The target is coenzyme PQQ synthesis D from Eubacteriales.

Target sequence: MKSVPTKNRDIIWQFLKGEAVLLNPIDGSYFGLNSVGSSFWEKVDGKKTIEEILDLLLQEYMVERDVLVRDIEEFVHSMEDKGLISLK

Starting nanobody, numbered sequentially along the chain: QVQLVESGGGLVQAGGSLRLSCAASGFTSSRLDFHWYRQAPGKEREWVAAIESDNGETHYADSVKGRFTISRDNAKNTVYLQMNSLKPEDTAVYYCNVEEKLSRGMSGMYWGQGTQVTVSS

Every structure and outcome here is a computed view of the interface, not a laboratory result.

## Candidate 1

S107Y, in the binder's CDR3, is predicted to be inconsequential. Neither the start nor this variant settles into a reliable pose, so there are no contacts to compare.

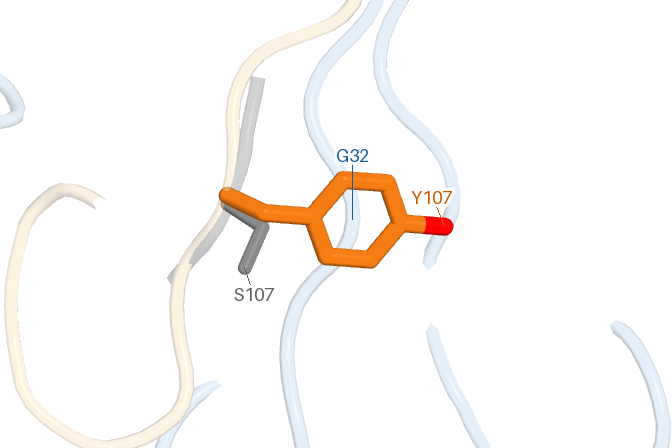
S107Y near target G32, with the old side chain gray, the new one orange and target residues blue. The close-ups each come from a single predicted structure, whose polar contacts are dashed; the discussion ignores those that don't recur across predictions.

## Candidate 2

S103P+Y110F shows a predicted loss in affinity. These CDR3 changes stiffen the backbone and remove hydroxyl groups, but with the pose still uncertain, contacts cannot explain the loss.

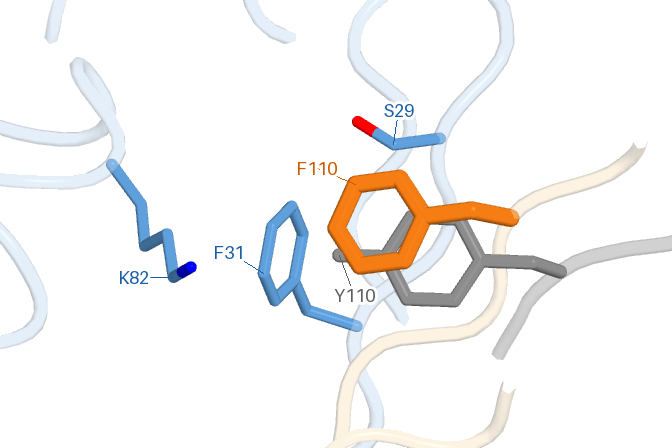
Y110F with target S29, F31 and K82.

## Candidate 3

G105L, in CDR3, strongly favors binding in the model and becomes the best design so far. A well-defined pose appears: L105 forms a backbone-to-backbone hydrogen bond with target N34 and nestles against N34, V36, G37, D71 and F75. Leucine probably anchors the loop by filling a partly hydrophobic pocket between helices, which glycine cannot do.

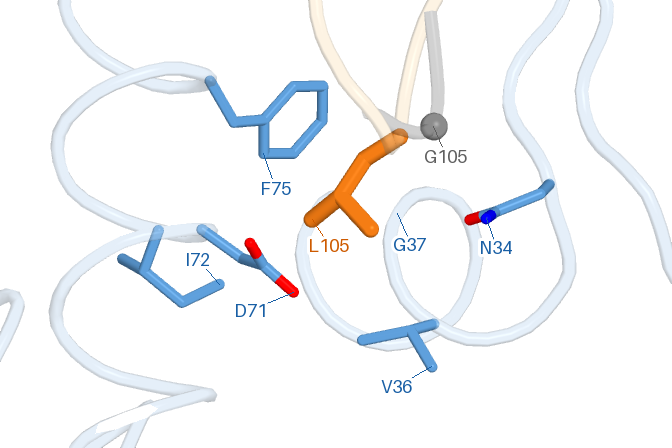
G105L with target N34, V36, G37, D71, I72 and F75.

## Candidate 4

The predicted affinity of M106V+G108Y about equals that of the best design so far, which stays. Binder M106 lies against target F31, L33, F75, S78, M79 and L84, and the shorter valine no longer reaches S78 or L84. Where G108 only grazes target Y30 and F31, tyrosine rests on F31 and K82 and hydrogen-bonds to K82.

Binder Y37, W47 and M109 gain contact with target L16, K17 and V21, respectively. However, binder E100 loses its salt bridge to K82, and L102 its backbone hydrogen bond to S78. Gains and losses may cancel.

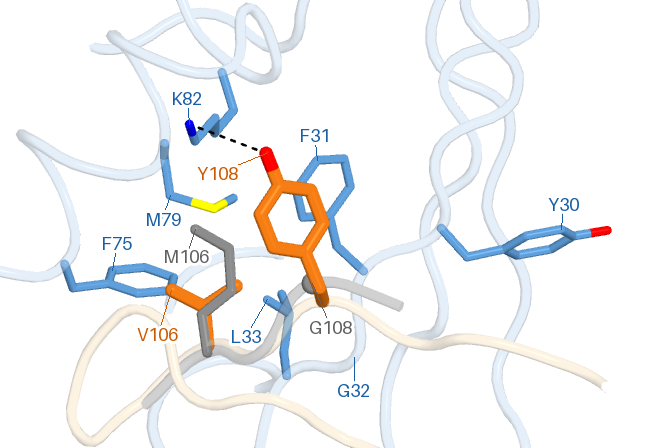
M106V+G108Y with target Y30, F31, G32, L33, F75, M79 and K82.

## Candidate 5

Adding S107D should make binding little different, and it is not kept. Serine and aspartate both pair with target G32 through a backbone hydrogen bond, which needs no particular side-chain charge.

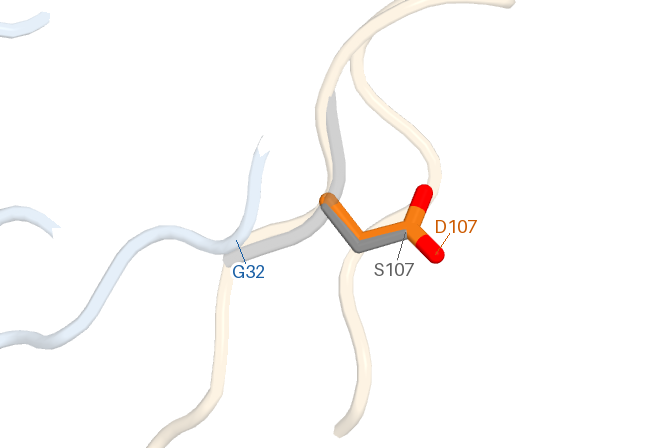
S107D with target G32.

## Candidate 6

S107N is predicted to be inconsequential and is set aside. Asparagine keeps the same bond to target G32, again suggesting that the backbone does the work among these small polar residues.

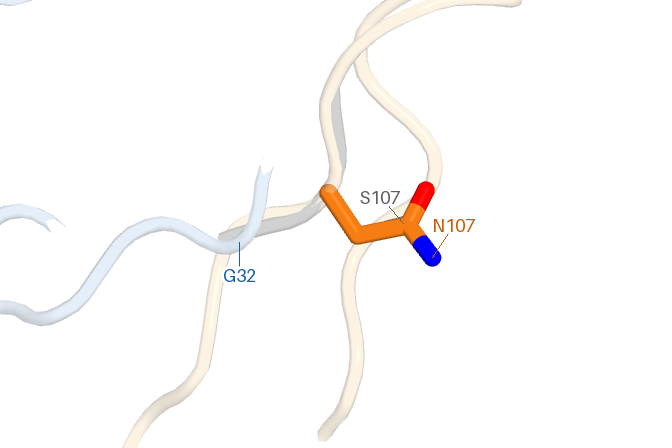
S107N with target G32.

## Candidate 7

S30D shows essentially no change in predicted affinity and is dropped. This CDR1 position has no lasting contact with the target as either serine or aspartate.

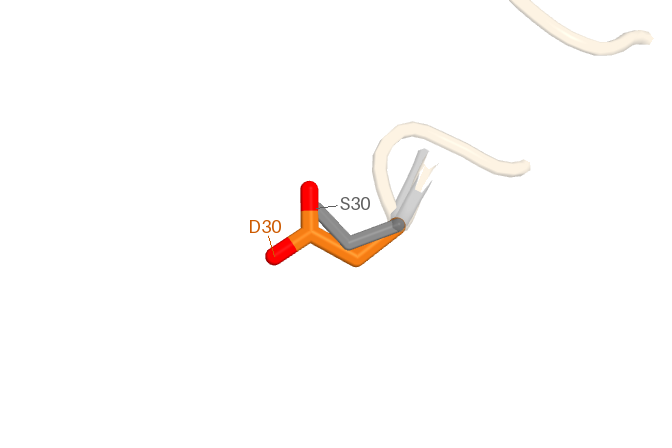
S30D, with no target residue close enough to draw.

## Candidate 8

L102Q+L105R strongly disfavors binding in the model and is rejected. Binder L102 had rested on target F31 and K82, with a backbone hydrogen bond to S78, while L105 filled the pocket by V36 and F75. With both replaced, the pose becomes unreliable. Polar side chains probably suit these greasy contacts poorly, though neither change can be blamed individually.

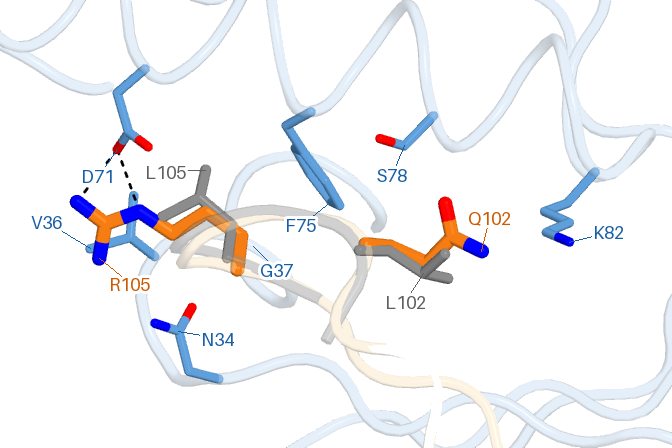
L102Q+L105R with target N34, V36, G37, D71, F75, S78 and K82.

## Candidate 9

The predicted affinity of S103W+Y110R falls far short of the best design so far. Binder S103 had touched target E74, and Y110 had touched S29, but no dependable pose survives. Tryptophan may crowd the target helix, or arginine may be a poor substitute for the aromatic ring.

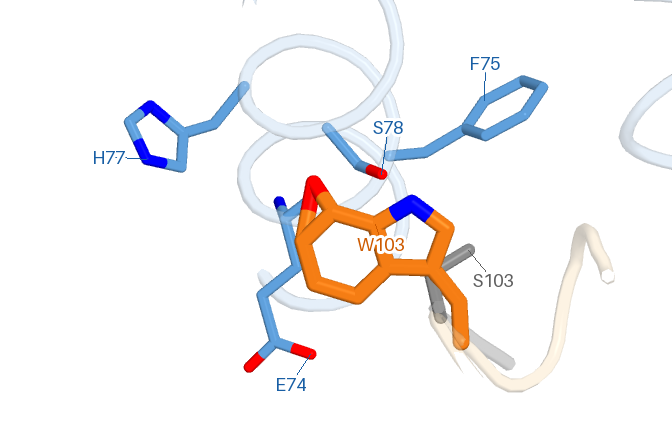
S103W with target E74, F75, H77 and S78.

## Candidate 10

Adding G108E should make binding tighter, and it becomes the best design so far. Glycine only brushes target Y30 and F31, whereas glutamate lies against F31 and forms a salt bridge with K82. Binder E100 gives up its own bridge to that lysine. The benefit may come from a better-placed charge together with the added packing.

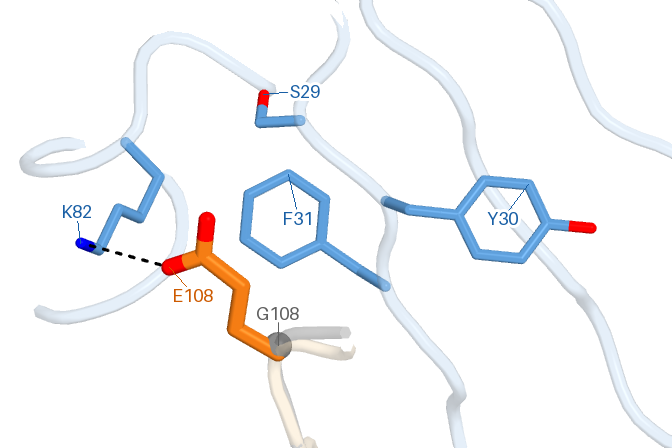
G108E with target S29, Y30, F31 and K82.

## Candidate 11

S103R is predicted to be severely detrimental and is rejected. Serine fits against target E74, and although arginine could in principle pair with that acid, the model no longer finds a reliable pose. This lone change suggests that there is little room between the loop and the helix.

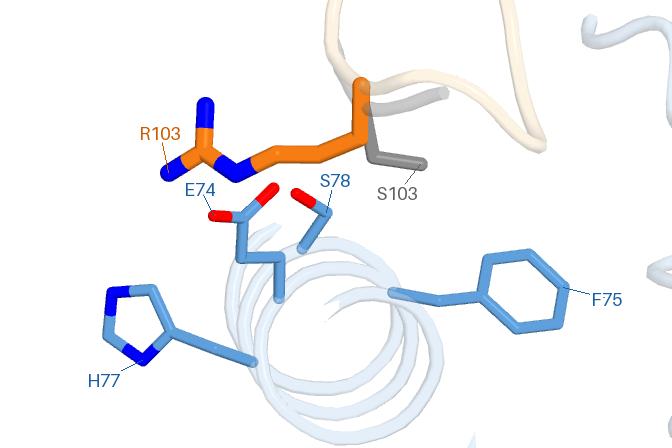
S103R with target E74, F75, H77 and S78.

## Candidate 12

L102F shows a predicted loss in affinity, so leucine stays. Phenylalanine keeps the backbone hydrogen bond to target S78 and the contact with K82, but loses F31. Binder S103 gains contact with target F75, while M109 loses its packing on Y30. Hydrophobicity alone seems insufficient here, and the rigid ring may fit less well than branched leucine.

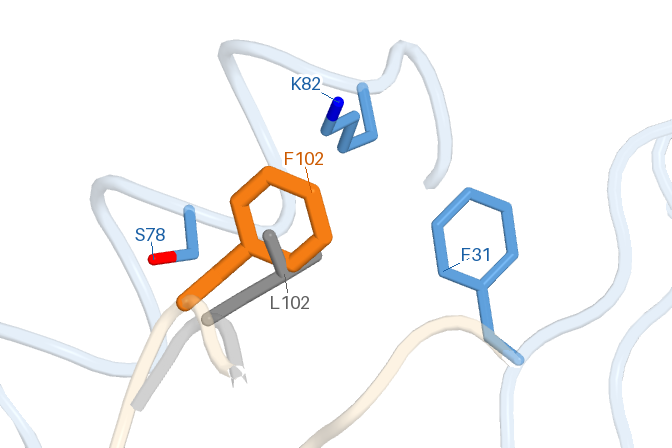
L102F with target F31, S78 and K82.

## Candidate 13

K101F+S107Y favors binding in the model and becomes the best design so far. Binder position 101, in CDR3, makes no steady target contact before or after. Y107 keeps the backbone bond to target G32 and now also lies against it, plausibly because glycine leaves room for a ring. Neither change can take sole credit, since S107Y was tried alone only before a reliable pose existed.

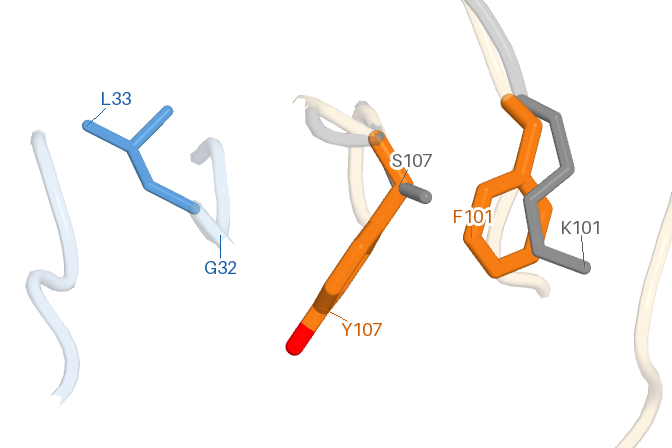
K101F+S107Y with target G32 and L33.

## Candidate 14

The predicted affinity of D33I+M109I exceeds that of the best design so far, and both changes are carried forward. Binder position 33, in CDR1, has no steady target contact in either form. Like methionine, I109 pairs its backbone with target Y30 and sits against Y30 and F31. The contacts do not explain the gain, although isoleucine's preference for strand conformations could help.

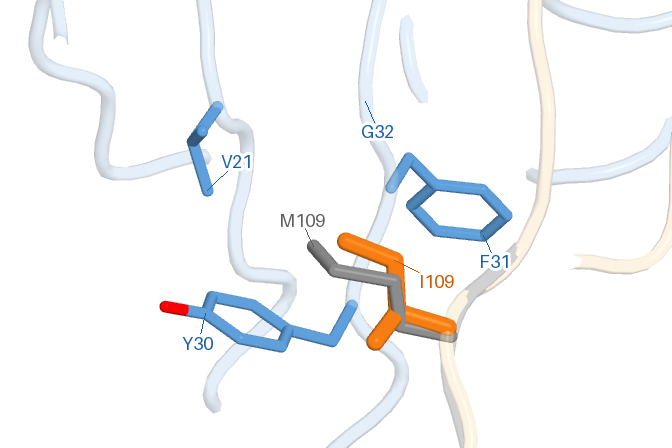
M109I with target V21, Y30, F31 and G32.

## Candidate 15

Adding S30D+M106I should leave binding about the same, and the pair is not kept. Binder position 30 still makes no steady contact. I106 retains target F31, L33 and F75 but loses methionine's contacts with S78, M79 and L84. Binder S103 also loses F75, and R104 loses its backbone hydrogen bond to E74. The retained hydrophobic core may be enough.

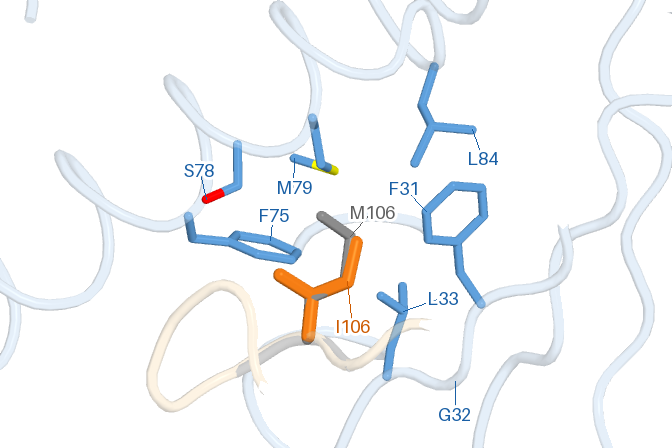
M106I with target F31, G32, L33, F75, S78, M79 and L84.

## Candidate 16

S103N+Y107P is predicted to be highly detrimental and is rejected. Binder S103 had fitted against target E74 and F75, and Y107 had bonded to and covered G32, but now the pose is uncertain. Proline lacks the backbone NH used in strand pairing, and asparagine may crowd the helix. Either could be responsible.

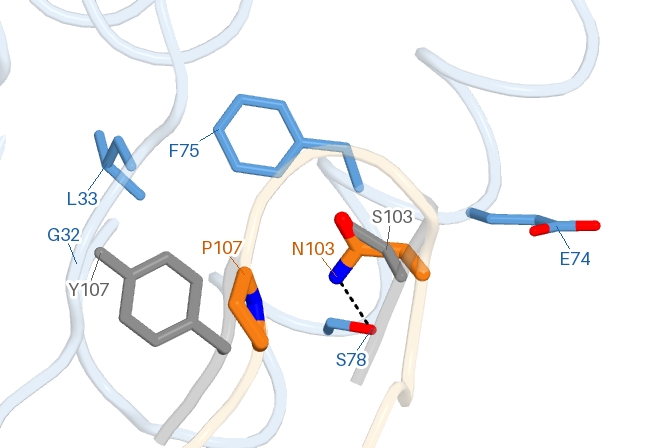
S103N+Y107P with target G32, L33, E74, F75 and S78.

## Candidate 17

I33V+M106I shows essentially no change in predicted affinity and is not kept. Binder position 33 remains without steady contact, and I106 again reaches only target F31, L33 and F75. Binder L102 and R104 lose their backbone hydrogen bonds to S78 and E74, respectively, and S103 loses F75. The contacts do not show why this costs so little.

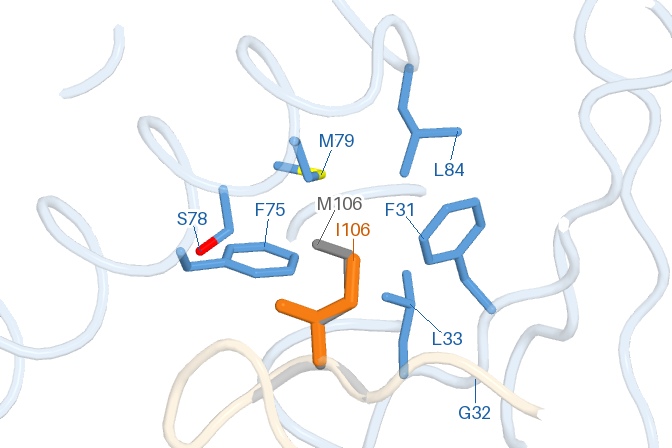
M106I with target F31, G32, L33, F75, S78, M79 and L84.

## What the target wants

The best design overall is candidate 14, carrying D33I+K101F+G105L+S107Y+G108E+M109I. It has a confidently modelled interface and is predicted to bind far better than the start.

Final sequence: QVQLVESGGGLVQAGGSLRLSCAASGFTSSRLIFHWYRQAPGKEREWVAAIESDNGETHYADSVKGRFTISRDNAKNTVYLQMNSLKPEDTAVYYCNVEEFLSRLMYEIYWGQGTQVTVSS

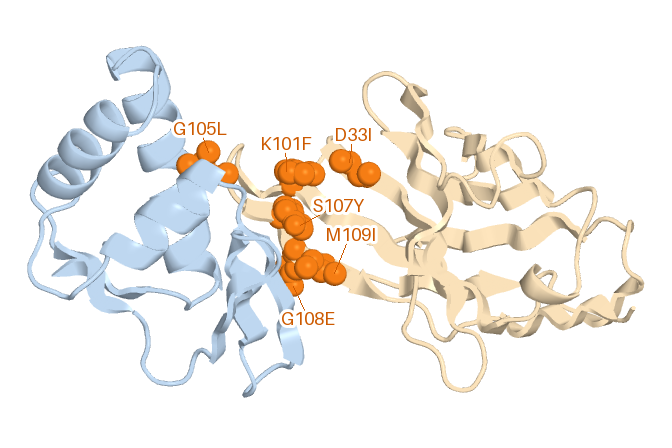
The final complex, with the target pale blue, the binder pale orange and side chains that differ from the start as orange spheres.

The predictions favor an interface carried by CDR3 residues 102 to 109, with backbone pairing from binder 105, 107 and 109 to target N34, G32 and Y30. Leucine at 105, filling the pocket by target V36, G37 and F75, gives the largest gain. Position 106 suits a hydrophobic side chain against target F31, L33 and F75. Methionine reaches furthest, though designs with valine or isoleucine fare similarly.

Around this core, the predictions favor leucine at 102, a small serine at 103 and glutamate at 108 facing target K82. Binder R104, never varied, forms a salt bridge with target D71. Position 107 accepts several side chains that preserve its backbone bond. Y107 and I109 each arrive in an improved pair, with F101 and I33 respectively, so their individual value is uncertain.

The predictions argue against arginine at 103 and phenylalanine at 102. On the evidence of paired changes only, they also discourage other replacements of S103, polar residues at 102 and 105, proline at 107 and replacing Y110.